# Reshaping a minibinder against a glutamine amidotransferase domain protein

Target sequence: MSVNDPLPWIEDELSLIRQGQARGMPMLGHCLGSQLISKALGGTVAPMPAKEIGWHTVTRSERSGADAWLGDVPDQFDILIWHHDAFTLPPGADPLYSSPFCPDQAFVLGNTLATVAHIEVTAPLLREWLSIYGHDIAPVSASVQDIEQIRHRLDERVQEMHDTLTDRLYDRWLARLPEHESR

Starting binder sequence: SLLELALQSIKKLLKYIKKRKVSILVVIPPSQNEDGMLKIIIDENGKVKITLIDLKKDKKEDISEEIEQ

A model of the two together, with the target as the first chain:
Amino acid sequence: MSVNDPLPWIEDELSLIRQGQARGMPMLGHCLGSQLISKALGGTVAPMPAKEIGWHTVTRSERSGADAWLGDVPDQFDILIWHHDAFTLPPGADPLYSSPFCPDQAFVLGNTLATVAHIEVTAPLLREWLSIYGHDIAPVSASVQDIEQIRHRLDERVQEMHDTLTDRLYDRWLARLPEHESR
Amino acid sequence: SLLELALQSIKKLLKYIKKRKVSILVVIPPSQNEDGMLKIIIDENGKVKITLIDLKKDKKEDISEEIEQ
Repeated sequence: MSVNDPLPWIEDELSLIRQGQARGMPMLGHCLGSQLISKALGGTVAPMPAKEIGWHTVTRSERSGADAWLGDVPDQFDILIWHHDAFTLPPGADPLYSSPFCPDQAFVLGNTLATVAHIEVTAPLLREWLSIYGHDIAPVSASVQDIEQIRHRLDERVQEMHDTLTDRLYDRWLARLPEHESR
Repeated sequence: SLLELALQSIKKLLKYIKKRKVSILVVIPPSQNEDGMLKIIIDENGKVKITLIDLKKDKKEDISEEIEQ
């Protein structure tokens, strides 16, 4: 399915995101959630020529807006990717990182963070995805790893992704939230 | 289950967001291929509402009480 499908729940989510932006509500979206955020805020979503699945090396954006969010994150690092639709950046968004197959992997707009990658995934979760959905990872190509490639050093690669990117990015996002305005 | 594992993937993040007690929207998939979606809203009182959206059944379910800590 796609965020462009004429489904009532999609229109509800797009409306909620637009209302949240108008109120300055911080938002965080992964995968489908990032595509909804992009579309709601003026981006577009469309299928790529091929799926992008597995451990892919991404390059951080050289834009100055990315530095505030990535800090000392290396110029290149690996993340877990599993998608077919790609978003474009909404007006005013700063890109964070890109892959060779997907130029817009993540962005920030105000206090909203969107990433199509699965930077949140844990090793148990990824193993369960491979068990249930692994037979759907065909055909293998430059942009699609097979199950054994994804499973290779899985625990280490998940930990490396979290240490290199996920925890730092989440910490930066949390630090921008109002700390003293909650009850 | 996939739902429990998906929630565990963001458990640390949820813990810190609840302490902030600001209105926040967090969206994650409970599964790959976007068969479903978890929508997490935390209101200004720190109350967490979690909705599972099942894309195959076009259904929304409130599951907030299943992850109350």

The target is a glutamine amidotransferase domain-containing protein from Methyloceanibacter superfactus, and the binder has 69 residues. At the start, the binder's helix 1 lies against target L125, E128, Y170, W173 and L174. Its strand 1 pairs with the target backbone from P26 to H30, and the following loop reaches target W82, W129 and Y133. The binder's other strands cover target W9, D12, E13 and L16.

All structures here are computed, and every outcome is judged from those models rather than measured. Each mutant is made from the working design, the best so far, and compared with it.

## Helix 1 and the loops

Effect of I10E, E34N and K60F on predicted target engagement: sharply reduced relative to the starting design. Binder I10 in helix 1 had rested on target E120, loop residue E34 on target L32, and K60 in strand 4 had formed salt bridges with target D12 and E13. The mutant has no reliable placement. An acid beside E120 and the loss of a positive charge are both plausible costs, but neither is isolated.

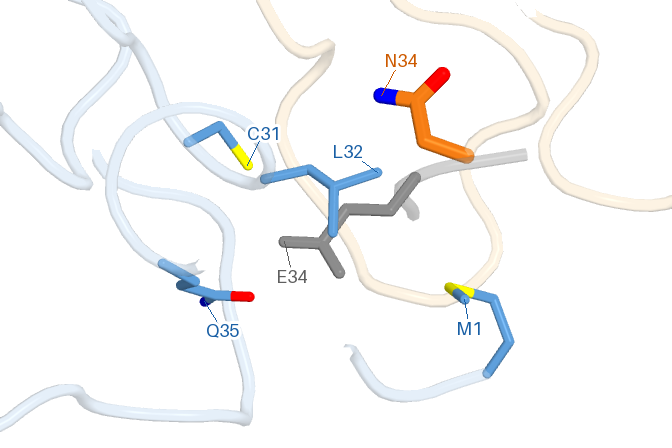
E34N near target M1, C31, L32 and Q35, with the mutant overlaid on the earlier pose and the old side chain gray, the new one orange and target residues blue. Only one of the repeated predictions is pictured each time, with dashes for its possible hydrogen bonds; the text goes by what most predictions agree on, which may be fewer bonds.

The Y16W mutant probably binds about as well as the working design, by prediction. The larger ring on helix 1 keeps tyrosine's contact with target L174 and adds target D171. The extra surface brings no evident benefit, and Y16 stays.

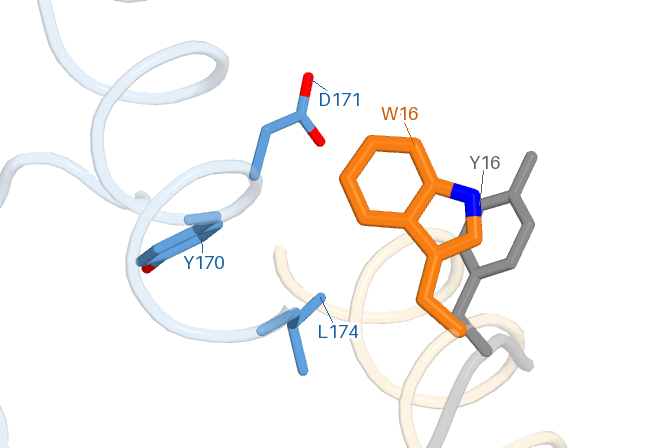
Y16W beside target Y170, D171 and L174.

With R20E, the predicted affinity falls. Binder R20, in the loop after helix 1, had hydrogen-bonded to the backbone of target L174 and leaned on target E179. The mutant cannot be placed with confidence. Glutamate cannot donate that bond and would bring like charges together, which may explain the loss.

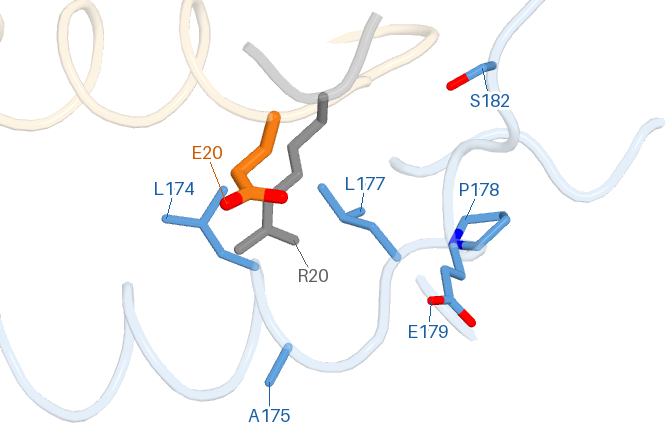
R20E near target L174, P178 and E179.

Effect of L55A on predicted engagement: improved. This binder loop position touches target M1 and W9 with either side chain. Binder D58 now packs against W9 and hydrogen-bonds to its backbone, while binder R20 leaves target E179. The smaller residue may let the loop settle closer around W9. L55A joins the working design.

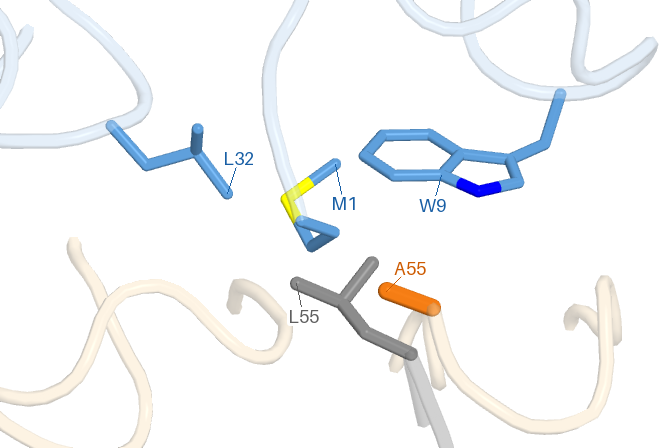
L55A beside target M1, W9 and L32.

## Strand 1 and its neighbours

The V26F mutant is predicted to bind worse. Both side chains pack against target L28 from strand 1, so the ring finds no new partner. Binder E44 gains a salt bridge with target R23, but binder R20 loses its bond to target L174. The added bulk may disturb the seating of the strand.

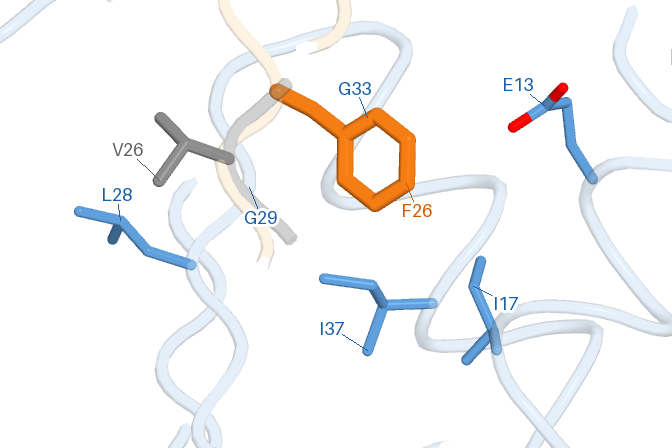
V26F near target I17, L28 and I37, with the old binder overlaid on the new pose.

With Q32R, the predicted affinity stays about where it was. Arginine in this binder loop keeps glutamine's packing against target W82, W129 and Y133, and adds hydrogen bonds to H118 and the W82 backbone. The cost of partly burying a charge may offset those bonds. Q32 stays.

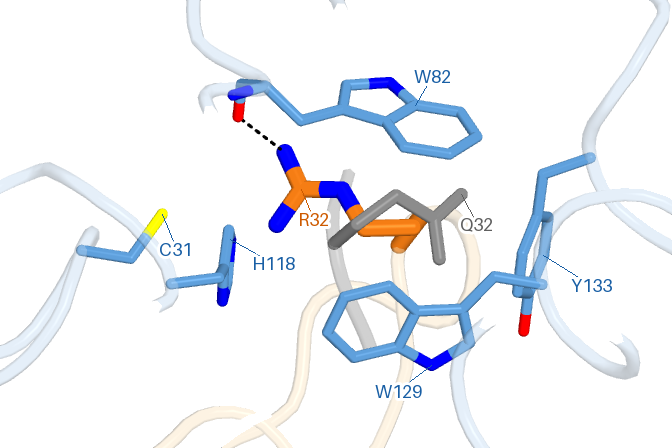
Q32R among target W82, H118, W129 and Y133.

Effect of S23M, L25I and I53V on predicted engagement: reduced. In strand 1, binder M23 only grazes target M25 and P26, as serine did. The binder shifts, and its I25 meets target W173 in place of the backbone pairing with P26 and L28. In strand 3, V53 keeps target W9 but loses E13, and binder R20 loses its bond to target L174. Disrupted pairing is a likely cost, though no single change can be blamed.

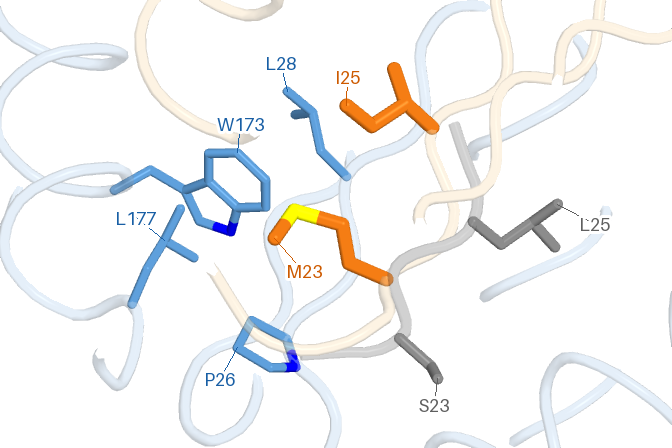
L25I and S23M near target P26, L28 and W173, with the old binder overlaid on the new pose.

The mutant with K21V and K39M is predicted to bind far worse. Binder loop position 21 touches target H180 either way. In strand 2, methionine loses the lysine's salt bridge with target E13 and its contact with L16. The binder moves, and its L25 no longer pairs with target P26. Removing a positive charge from this acidic patch may contribute.

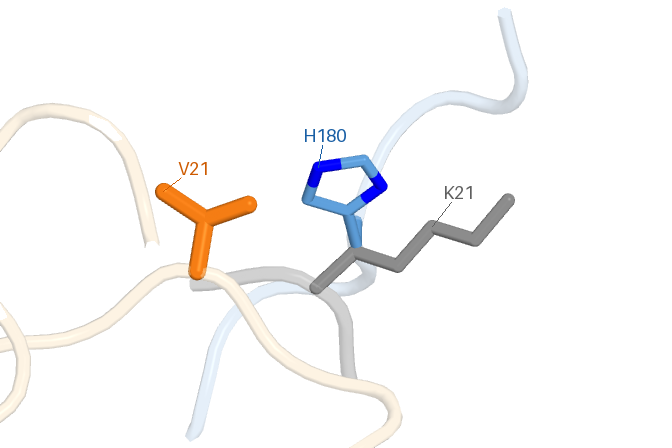
K21V beside target H180.

With L25E, V26T and I53V, the predicted affinity falls steeply. Strand 1 slides along the target, so binder S23 pairs with target P26 and L28, and binder E25 with L28 and H30. Binder T26 trades packing on target L28 for a hydrogen bond to H30, and V53 again loses target E13. The new glutamate lies against target I17 and close to E13, a partly greasy, acidic setting that probably suits it poorly.

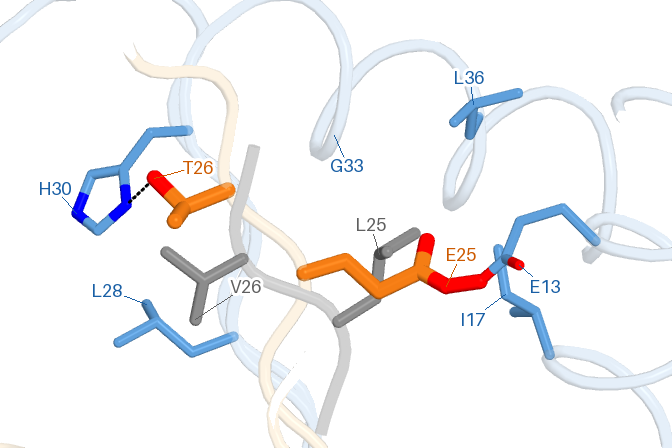
L25E and V26T near target E13, I17, L28 and H30, with the old binder overlaid on the new pose.

Effect of I28R on predicted engagement: sharply reduced. Just past strand 1, isoleucine had packed against target H30, whereas arginine lies against target L32 in a shifted pose. Binder I24 loses target P26 and W173, and binder L25 loses its pairing with P26. A long, charged side chain may not fit where the compact hydrophobic one did.

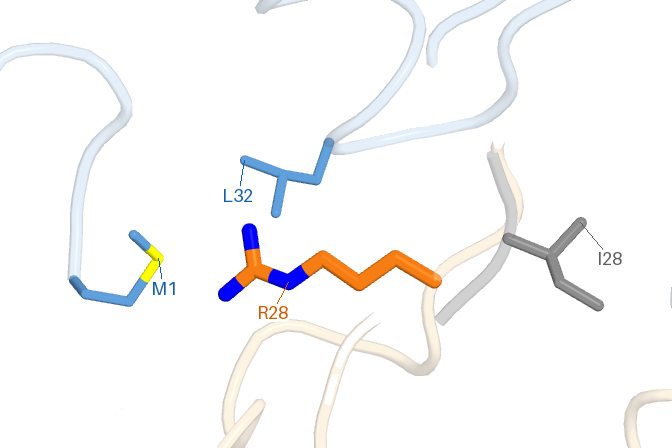
I28R near target M1 and L32, with the old binder overlaid on the new pose.

The mutant with V27P and P29N is predicted to bind better. Binder V27 had paired with the backbone of target L28 and H30, which proline, lacking an amide hydrogen, cannot do in the same way. The strand slides by two residues, leaving binder S23 paired with target P26 and L28, and binder L25 with L28 and H30.

Binder P27 now occupies the old P29 site against target H30, C31 and H118, and also touches E120. Binder N29 moves to target Y133, and binder K12 gains a salt bridge with target D167. A similar slide accompanied L25E, so sliding alone is not enough. Here it may help that proline refills the vacated site and position 25 stays hydrophobic. Both changes are carried forward, with the credit shared.

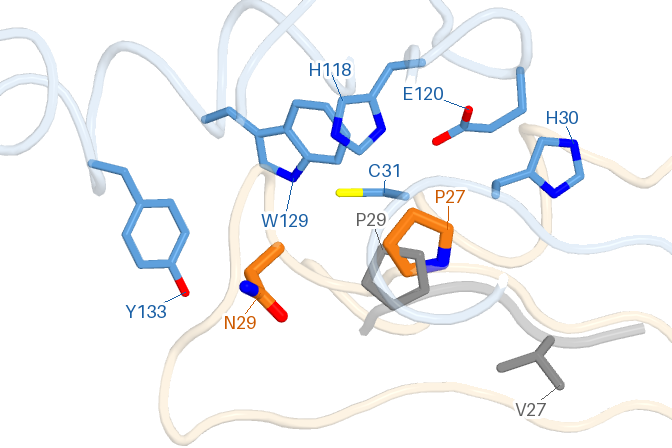
V27P and P29N near target H30, C31, H118 and Y133, with the old binder overlaid on the new pose.

## The flanking loops and the helix face

With K21Y and Q32L, the predicted affinity falls. Binder position 21 now rests on target M25 with either side chain. Binder Q32, relocated by the slide, had touched target M1 and D85. Leucine keeps D85, meets target L32 and forms a backbone bond with M1. Meanwhile, binder P30 loses its hydrogen bond to target H118, and binder R20 leaves target E179. Those losses may outweigh the new contacts.

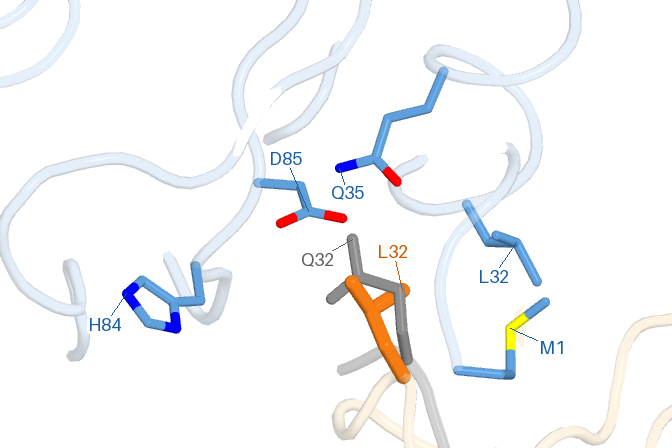
Q32L near target M1, L32 and D85.

Effect of L2M and K12F on predicted engagement: reduced. At the start of helix 1, methionine keeps target E128 but exchanges I132 and Y133 for L125 and W129. Binder F12 only brushes target D171, where lysine had a salt bridge with D167. Giving up that charge pair for so little packing is a plausible cause, though L2M may also contribute.

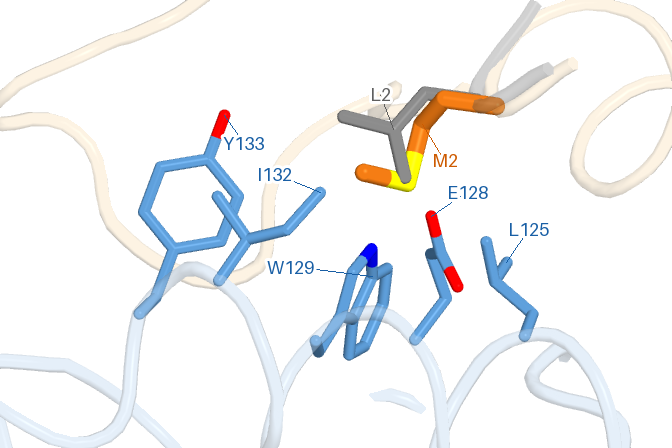
L2M among target L125, E128, W129, I132 and Y133.

## The target's strand edge and its surroundings

The mutant with S23L, L25V and I53V is predicted to bind worse. Strand pairing holds, binder L23 adds packing on target L16 and M27, and binder V25 keeps leucine's contacts. However, V53 loses target E13 and binder P27 loses target E120, while binder R20 moves its hydrogen bond from target L174 to P178. These losses may cancel any gain at position 23.

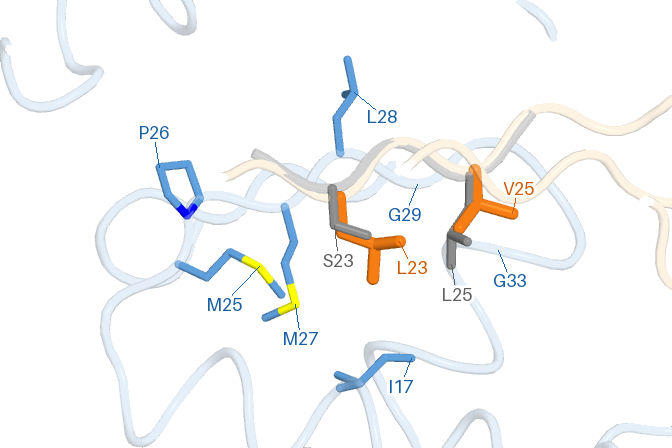
L25V and S23L near target P26, M27, L28 and G33.

With I10T, S23N and E44W, the predicted affinity falls steeply. Binder I10 had only grazed target E120 and Y170, and threonine makes no consistent contact. Binder N23 keeps the strand pairing and touches target M27. Loop residue W44 packs on target H180, replacing a backbone hydrogen bond. Binder L13 loses target L174, and binder K60 loses its salt bridge with target D12. The contacts do not readily explain so large a drop.

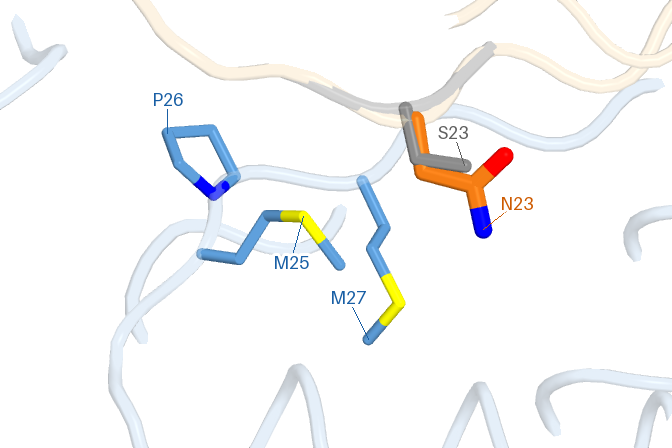
S23N beside target M25, P26 and M27.

Effect of Y16E, S23I and S31D on predicted engagement: improved. Binder I23 keeps the backbone pairing and adds packing against target L16, M25 and M27. Isoleucine suits both a strand and this greasy surface, but leucine made similar contacts in a weaker mutant, so its share is uncertain. Binder E16 still touches target L174, though it sits near the like-charged D171. Loop residue D31 trades a hydrogen bond with target D136 for contact with W82. All three changes are kept as a set.

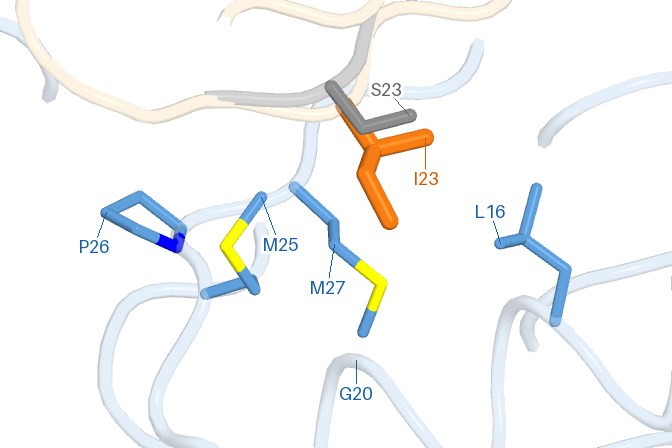
S23I near target L16, M25, P26 and M27.

## The complete interface

The best design overall carries Y16E, S23I, V27P, P29N, S31D and L55A. It is predicted to bind far better than the starting design, and its interface is modelled with confidence.

Final binder sequence: SLLELALQSIKKLLKEIKKRKVIILVPINPDQNEDGMLKIIIDENGKVKITLIDAKKDKKEDISEEIEQ

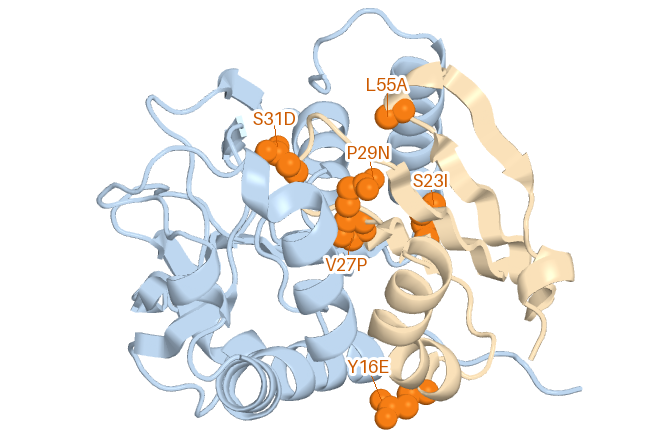
The final complex, with the target pale blue, the binder pale orange and side chains that differ from the start as orange spheres.

## What this target wants from a binder

The predictions favor a strand paired with target P26, L28 and H30 through binder positions 23 and 25. The best model has hydrophobic residues at both, proline at 27 against target C31 and H118, and a polar residue at 29 bonding to target Y133. Binder L13, I17, V22 and I24 supply nonpolar packing around target W173, while L2 and L5 rest near target E128. A small residue at binder position 55 is favored beside target W9.

The models also favor positive charges facing the target's acids. Binder R20 reaches target E179 and the L174 backbone, and binder K39 and K60 face the target's D12 and E13 patch. The case for these lysines, and for binder K12, rests on mutants with several changes.

Single changes argue against an acid at binder position 20 and, in the original strand register, against phenylalanine at 26 or arginine at 28. I53V appears only in weaker mutants but is never tested alone. Extra contacts, as with Y16W and Q32R, do not by themselves raise the predicted affinity.